Side-chain edits at the interface between a nanobody and an ASCH domain protein

The target is an ASCH domain-containing protein from Verrucomicrobia bacterium SCN 57-15, and the binder is a nanobody. All structures and binding effects described here are computed estimates that only experiments could confirm.

Target sequence: MILSFGLAKAPALAKTKTVTRRDWSDKYASQFRPGTIHSAWTAAPYARGKFIGKIEIISIQREALVNLSKSREYAREELRKEGGLWTLPEFLKLFEELRFGHPFRVEFKWL

Starting nanobody: EVQLVESGGGVVQPGGSLRLSCVASRIISSDSIFAWYRQTPGNQRDWLATITNKGITVYADSVKGRFTVSRDNAKNTVYLQMNSLRPEDTALYYCRDKRRNYWGQGTLVTVSS

Backbone model:
């Protein structure tokens, strides 16, 4: 499958981003089982995106965004894995604006 | 290299409006994300608003409904429209390019009667 990293382009290009949160259906998310390999792009090919590299899924599960507010240490590490672009308030406000309810937390490694 | 220059600050009465500008010295990349912050003496910089490369805007609760961030990529400029200004909005205002981690030097806003 293809994953696009338009909002977090810089950390994806640097391959420092290892977690992404996606508002997927259960059916769509089922394609991203642990061990499966996918292509990372800056945007979809039809939108003039560029190929970044291959990723392997480490884990995928739904995680409530409120969990980021329960531990400062967890939030700091998760924001680093998301690419380090956002403070916690910014990140939560961005997800509110995007209408993300119960996103899948997808952890991956670069190949 | 990119330098960011804020302007449009000044002295205004409570209830007044100002529009701040942040001009980049070179063409801004369409993938850049910009944010506005403010700082009072002895305090950390407070995040106010962000405009993403996709045009999504997010605001701190303290300014939502009063401040509007926008961008004009053709002019290499990011704006902060500030309405219904209050004395507590008095601060040095900074813009930041979050992709490149560049900051401007700031523009002073004073709200007093």
């Amino acid at each position: 499958m293809i994953l696009s990293f338009g909002l977090a382009k810089a950390p994806a290009l640097a391959k420092t981003k290892t977690v992404t949160r996606r508002d997927w259906s259960d059916k769509y998310a089922s394609q991203f089982r642990p061990g499966t390999i996918h292509s990372a792009w800056t945007a979809a090919p039809y939108a003039r995106g560029k190929f970044i590299g291959k990723i392997e899924i480490i884990s995928i599960q739904r995680e409530a965004l409120v969990n980021l507010s329960k531990s400062r240490e967890y939030a700091r590490e998760e924001l680093r894995k998301e690419g380090g672009l956002w403070t916690l308030p910014e990140f939560l406000k961005l997800f509110e604006e995007l209408r993300f309810g119960h996103p899948f937390r997808v952890e991956f490694k670069w190949l | 290299e990119v330098q960011l220059v804020e302007s449009g600050g000044g002295v205004v009465q409570p209830g007044g409006s100002l529009r701040l500008s942040c001009v980049a010295s070179r063409i801004i990349s369409s993938d850049s994300i910009f944010a506005w912050y403010r700082q009072t003496p002895g305090n950390q910089r407070d995040w106010l608003a962000t405009i993403t490369n996709k045009g999504i805007t997010v605001y701190a609760d303290s300014v939502k409904g009063r401040f509007t961030v926008s961008r004009d990529n053709a002019k290499n400029t990011v704006y902060l429209q500030m309405n219904s200004l209050r004395p507590e909005d008095t601060a040095l205002y900074y813009c930041r390019d979050k992709r490149r981690n560049y900051w401007g030097q700031g523009t002073l806003v004073t709200v007093s009667s």

Residues are numbered sequentially along each chain, without an antibody numbering scheme. The starting design spans two neighboring parts of the target. Near the target's N-terminus, binder D31 in CDR1 forms a salt bridge with K9, while T52, N53 and K54 in CDR2 meet the loop at G6 and L7. Further along the target, W86 touches binder I33, and the helix carrying E90, K93, L94 and E97 faces binder W47, T50, I56, V58, D61 and K98. Each mutant is made from, and compared with, the best design so far, called the working design.

1. I56M replaces a CDR2 isoleucine that rests against target E97. Predicted binding falls relative to the working design. The mutant has no reliable placement on the target, so its contacts are unknown. One possibility is that flexible methionine fits beside the helix less well than the stiffer, branched isoleucine.

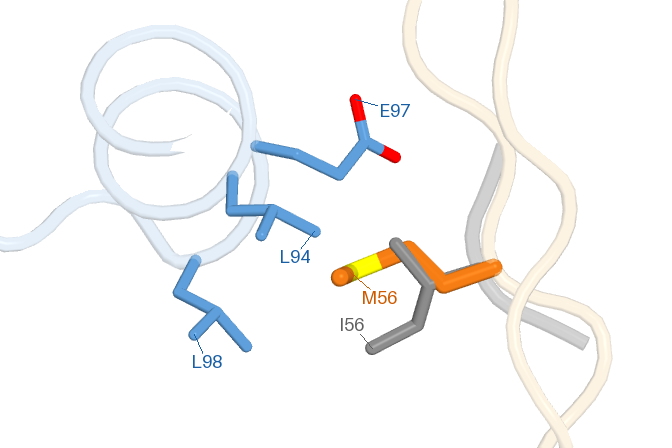
Binder edit I56M near target L94, E97 and L98, with the old side chain gray, the new one orange and target residues blue. Each close-up shows one of several predicted models, with close polar atoms joined by dashes; the text goes by what most predictions agree on, which may be fewer bonds.

2. T52Y puts an aromatic ring in place of a CDR2 threonine that touches target L7. The expected effect is to reduce binding, and the modelled complex becomes uncertain. Tyrosine may simply be too large for a space that threonine already occupies.

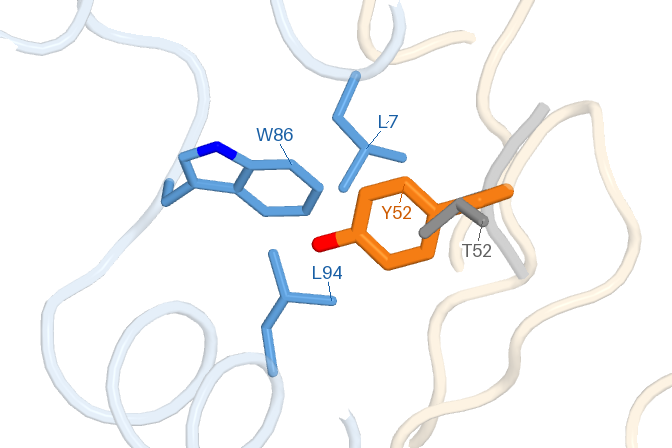
T52Y, overlaid on the earlier pose, with target L7, W86 and L94.

3. N53D/I56T/T57S alters three CDR2 residues. N53 hydrogen-bonds to the backbone of target G6, I56 contacts target E97, and T57 only grazes it. Predicted association is disfavored relative to the working design, and no dependable pose emerges. The mutant adds a charge and gives up nonpolar surface at once, so no single edit can be blamed.

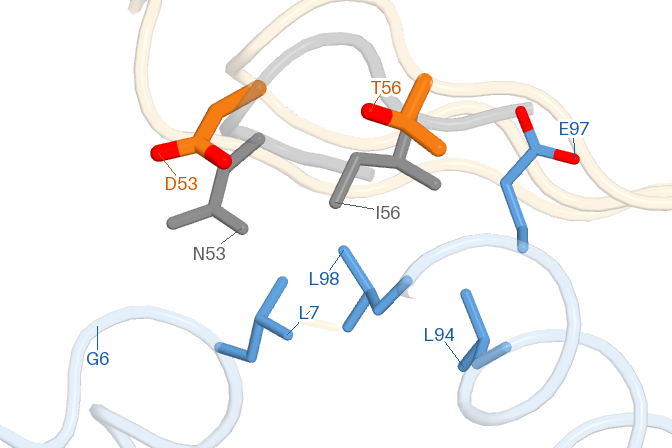
I56T and N53D with target G6, L7, L94, E97 and L98.

4. T50A removes the CDR2 hydroxyl that hydrogen-bonds to target E90. In predicted binding, this is a step backward, and the mutant cannot be placed with confidence. Alanine offers a carboxylate no hydrogen bond, which probably leaves E90 less well satisfied within the interface.

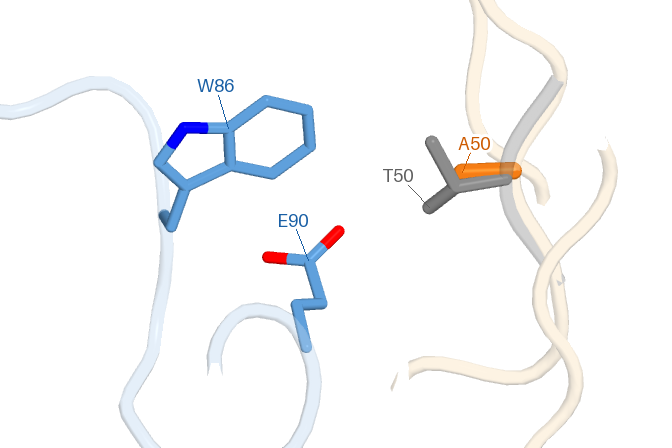
T50A, overlaid on the earlier pose, with target W86 and E90.

5. K54F/T57R/K98L spans CDR2 and CDR3. K54 lies against target G6 and L7, and T57 skims target E97. K98 makes a salt bridge with target E90 and a hydrogen bond to the backbone of target L85. The combination seems to hurt predicted binding and leaves the pose unresolved. Leucine can make neither of K98's polar bonds, a plausible cause, although the other edits may contribute.

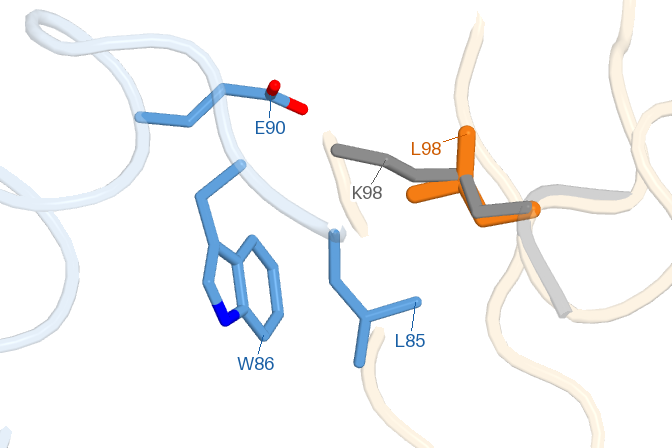
K98L, overlaid on the earlier pose, with target L85, W86 and E90.

6. K98R exchanges the lysine bonded to target E90 and the L85 backbone for another positive residue. The prediction is that this mutant probably binds worse than the working design, with no trustworthy pose. Charge alone therefore appears insufficient. Lysine's compact ammonium group may reach both partners in a way that arginine's broad, flat guanidinium cannot.

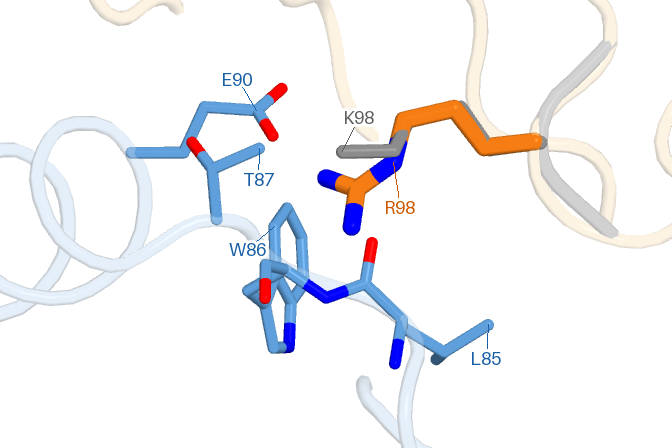
K98R, overlaid on the earlier pose, with target L85, W86, T87 and E90.

7. K54A shortens the binder side chain lying along target G6 and L7. Predicted binding stays about level, and the working design is retained. Alanine keeps only a faint contact with L7. The lysine evidently contributes little on balance, perhaps because its packing is offset by the cost of holding a charge beside a nonpolar loop.

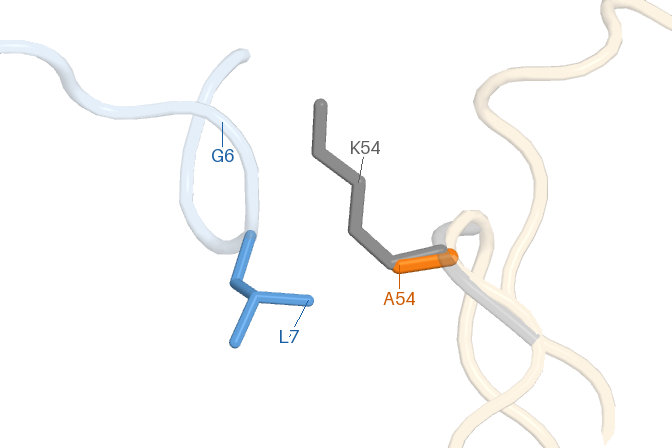
K54A with target G6 and L7.

8. K54R/K98I/R99M changes the binder lysine at target G6 and L7, the lysine bonded to target E90 and L85, and a CDR3 arginine that brushes target A10. Together, the edits are expected to weaken binding, and the model finds no convincing arrangement. The loss of K98's polar bonds is again a likely reason, but the effects of K54R and R99M cannot be separated from it.

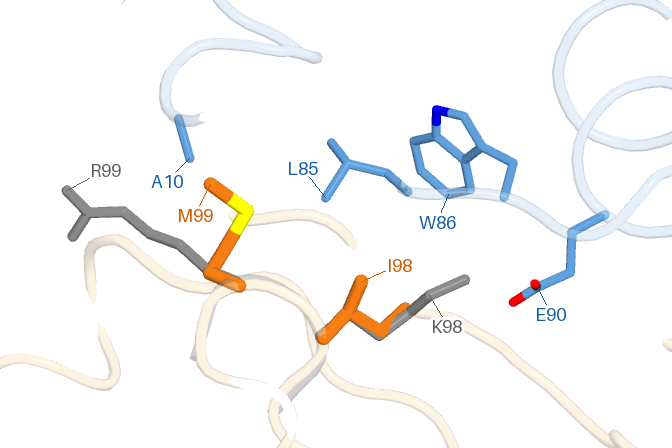
K98I and R99M, overlaid on the earlier pose, with target A10, L85, W86 and E90.

9. V58D introduces a carboxylate where a CDR2 valine meets target K93 and L94. The mutant's computed association is less favorable than that of the working design, and its placement is uncertain. Although K93 might seem an inviting partner, aspartate would also face nonpolar L94 and sit near acidic E90 and E97. Desolvation and repulsion probably outweigh any attraction.

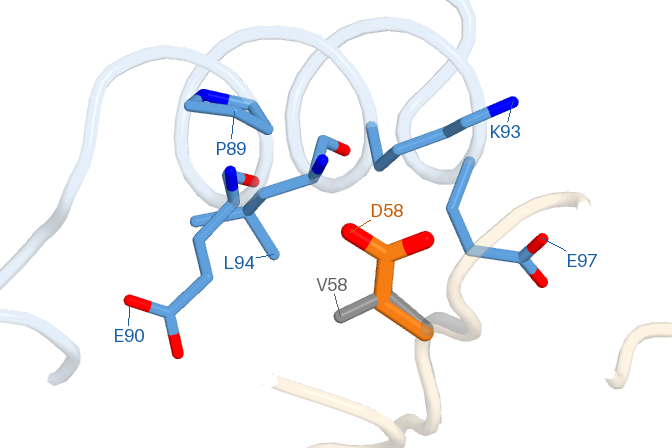
V58D, overlaid on the earlier pose, with target P89, E90, K93, L94 and E97.

10. V58I adds a carbon to the same valine, which contacts target K93 and L94. In predicted binding this is an improvement, and the mutant becomes the working design. Isoleucine keeps those contacts and extends to target E90 and E97. Charged side chains have hydrocarbon stems, and here they probably join L94 to form a nonpolar patch that isoleucine covers more fully.

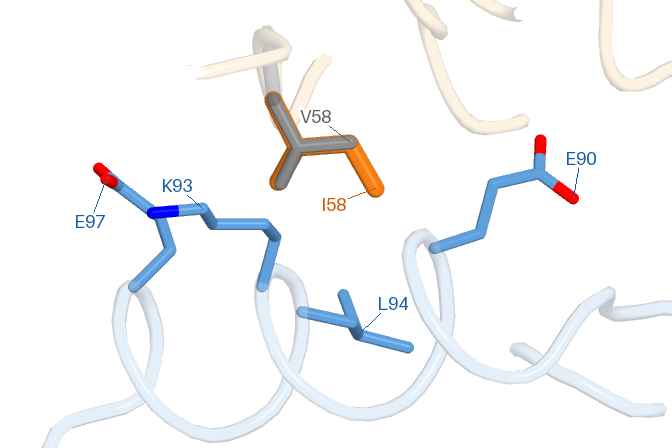
V58I with target E90, K93, L94 and E97.

11. T50N substitutes an amide for the binder hydroxyl bonded to target E90. The change seems to hurt predicted binding badly, and no reliable pose remains. Asparagine can donate hydrogen bonds, but it is longer and differently shaped. Taken with T50A, this suggests that the site needs both a donor and a geometry close to threonine's.

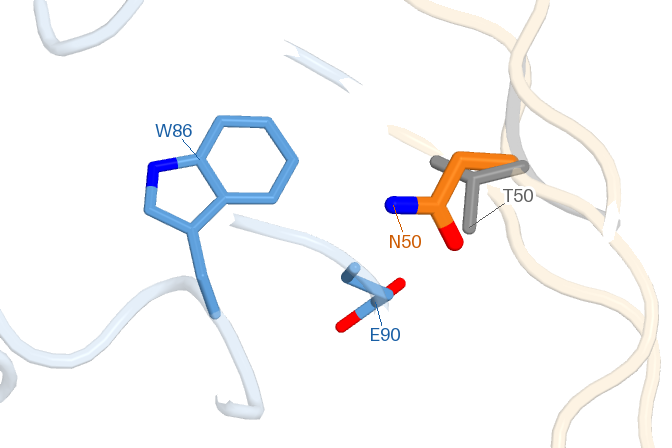
T50N, overlaid on the earlier pose, with target W86 and E90.

12. I33L/K54L places leucines where binder I33 touches target W86 and binder K54 touches target G6 and L7. This mutant probably binds better, according to the prediction, and both edits are carried forward. Each leucine keeps its predecessor's partners, and binder R99 now settles against target A10. L54 may supply the packing that alanine lacks without lysine's charge, though this pair cannot show which edit is responsible.

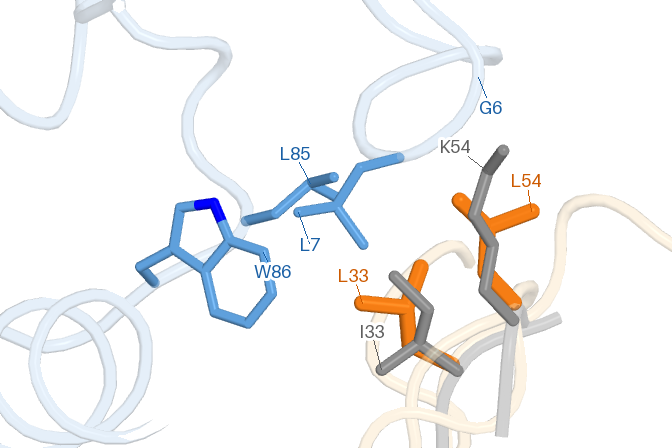
K54L and I33L with target G6, L7, L85 and W86.

13. R99V replaces the CDR3 arginine resting on target A10 with a small hydrophobic residue. Predicted binding rises, giving a new working design. Valine contacts both A10 and L85 of the target. Elsewhere on the binder, L33 reaches target A8, N53 gains a hydrogen bond to the A8 backbone, and I56 meets target L7. A compact, uncharged side chain probably suits this nonpolar spot and lets the nanobody sit closer to the N-terminal loop.

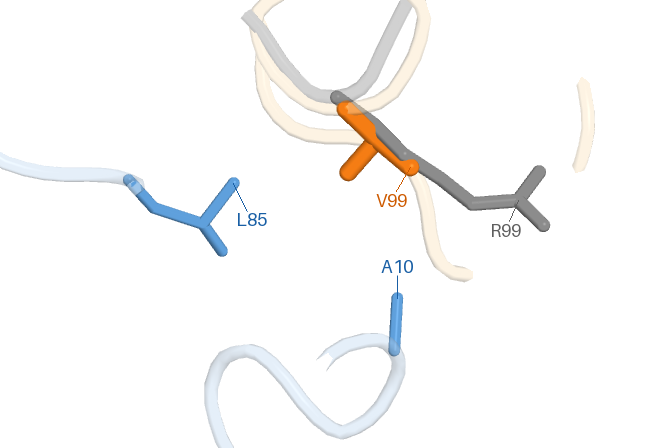
R99V with target A10 and L85.

14. N53I/I56M/I58L edits three CDR2 positions. N53 bonds to the backbone of target G6 and A8, I56 touches target L7, and I58 covers target E90, K93, L94 and E97. The computed effect is a large drop in binding. I53 cannot make the side-chain hydrogen bonds and only brushes target G6 and K9. M56 contacts target L98 instead of L7, L58 keeps only L94 and E97, and binder L33 loses target A8. These losses probably add up, in unknown proportions.

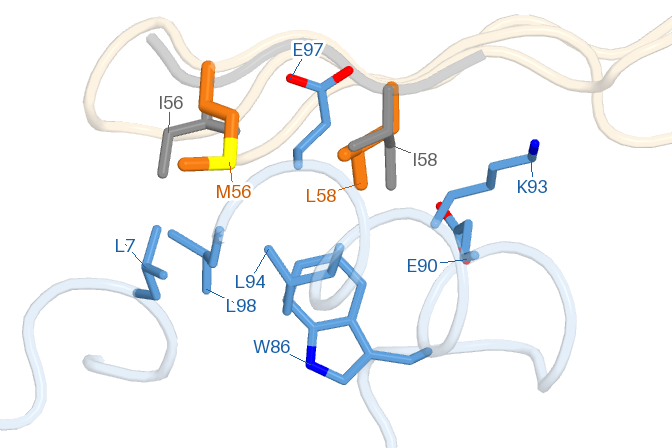
I58L and I56M with target L7, W86, E90, K93, L94, E97 and L98.

15. L33I restores the original CDR1 residue where leucine touches target A8 and W86. Predicted association is on par with the working design, which keeps its leucine. Isoleucine retains W86 but not A8, and binder N53 and I56 lose their contacts with target A8 and L7, respectively. The contacts do not explain why this costs so little. The two isomers appear interchangeable here, which hints that K54L mattered more in mutant 12.

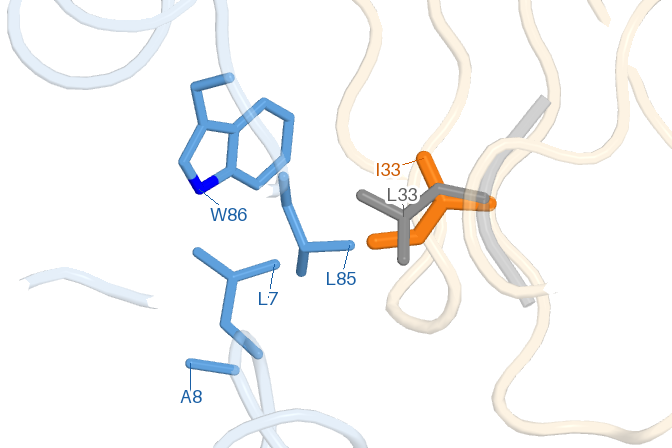
L33I with target L7, A8, L85 and W86.

16. L33G/L54I/I56T changes binder L33, against target A8 and W86, along with L54, against G6 and L7, and I56, also against L7. In predicted binding, this is a long step backward. The nanobody shifts, G33 makes no lasting contact, I54 keeps only L7, and T56 just grazes target L94 and E97. Binder N53 also loses its bond to target A8. Removing nonpolar bulk at both 33 and 56 plausibly unseats the binder, though no edit is isolated.

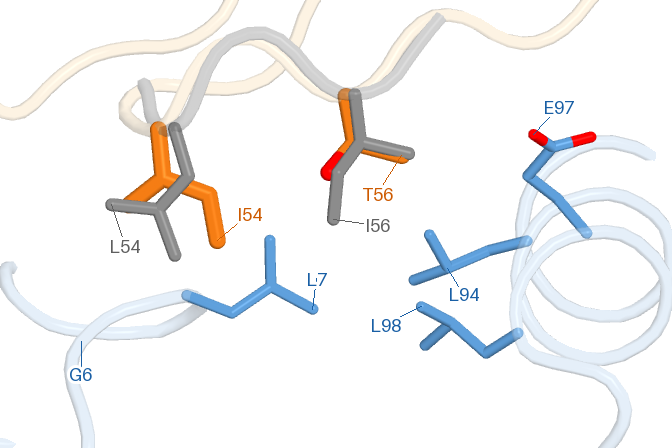
I56T and L54I with target G6, L7, L94, E97 and L98.

17. L33I/N53D/T57A changes the binder leucine at target A8 and W86, the asparagine bonded to the target's G6 and A8 backbone, and the threonine skimming target E97. The combination seems to help predicted binding and becomes the working design. I33 contacts A8 and W86, and A57 stays marginal. D53 lies against target L7 and A8, hydrogen-bonds to the backbone of A8 and K9, and forms a salt bridge with K9. Binder S30 gains a backbone hydrogen bond to K9 and D31 reaches target A10, while W47 loses target P89.

Since L33I alone changes little, N53D is the likeliest source of the gain, as a carboxylate suits both backbone NH groups and a nearby lysine. It is not separated from T57A, however, and it also appears in the unfavorable mutant 3, with different companion edits and a different background.

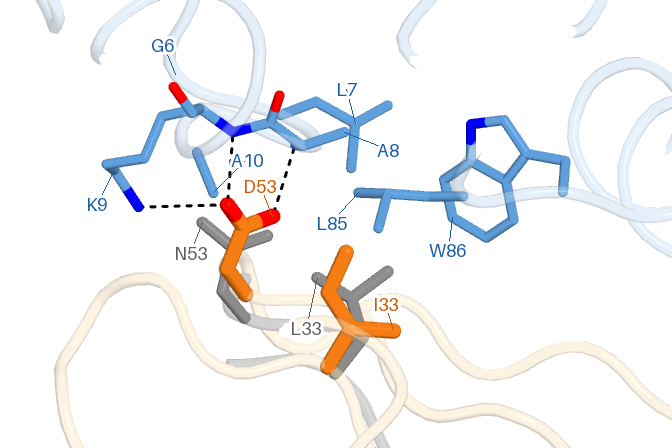
N53D and L33I with target G6, L7, A8, K9, A10, L85 and W86.

Mutant 17 is the best design overall. It differs from the start by N53D/K54L/T57A/V58I/R99V, is predicted to bind far better, and has a confidently modelled interface.

Final nanobody: EVQLVESGGGVVQPGGSLRLSCVASRIISSDSIFAWYRQTPGNQRDWLATITDLGIAIYADSVKGRFTVSRDNAKNTVYLQMNSLRPEDTALYYCRDKVRNYWGQGTLVTVSS

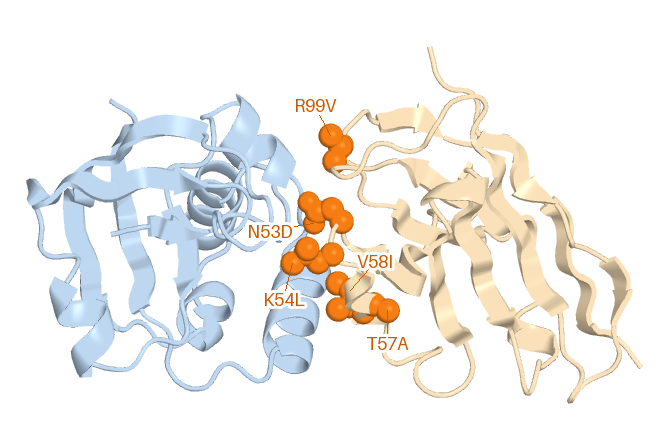
The final complex, with the target pale blue, the binder pale orange and side chains that differ from the start as orange spheres.

For this target, the predictions favor closely fitted polar groups surrounded by moderate-sized hydrophobic side chains. Target E90 is best served by threonine at binder position 50 and lysine at 98, which also bonds to the target's L85 backbone. The target's A8 and K9 appear to suit aspartate at binder 53, supported by S30 and D31. Binder W47 adds contact with target E90, and D61 pairs with target K93, although neither is varied here.

Among the binder's nonpolar positions, the predictions favor isoleucine at 58 over the helix around target L94, and valine at 99 against target A10 and L85. They also support leucine or isoleucine at 33 against target W86, isoleucine at 56 between target L7 and E97, and probably leucine at 54 along target G6 and L7. They argue against a large ring at binder 52, an acid at 58, methionine at 56, and stripping bulk from 33 and 56 together. At 50 and 98, even chemically similar replacements are predicted to weaken binding.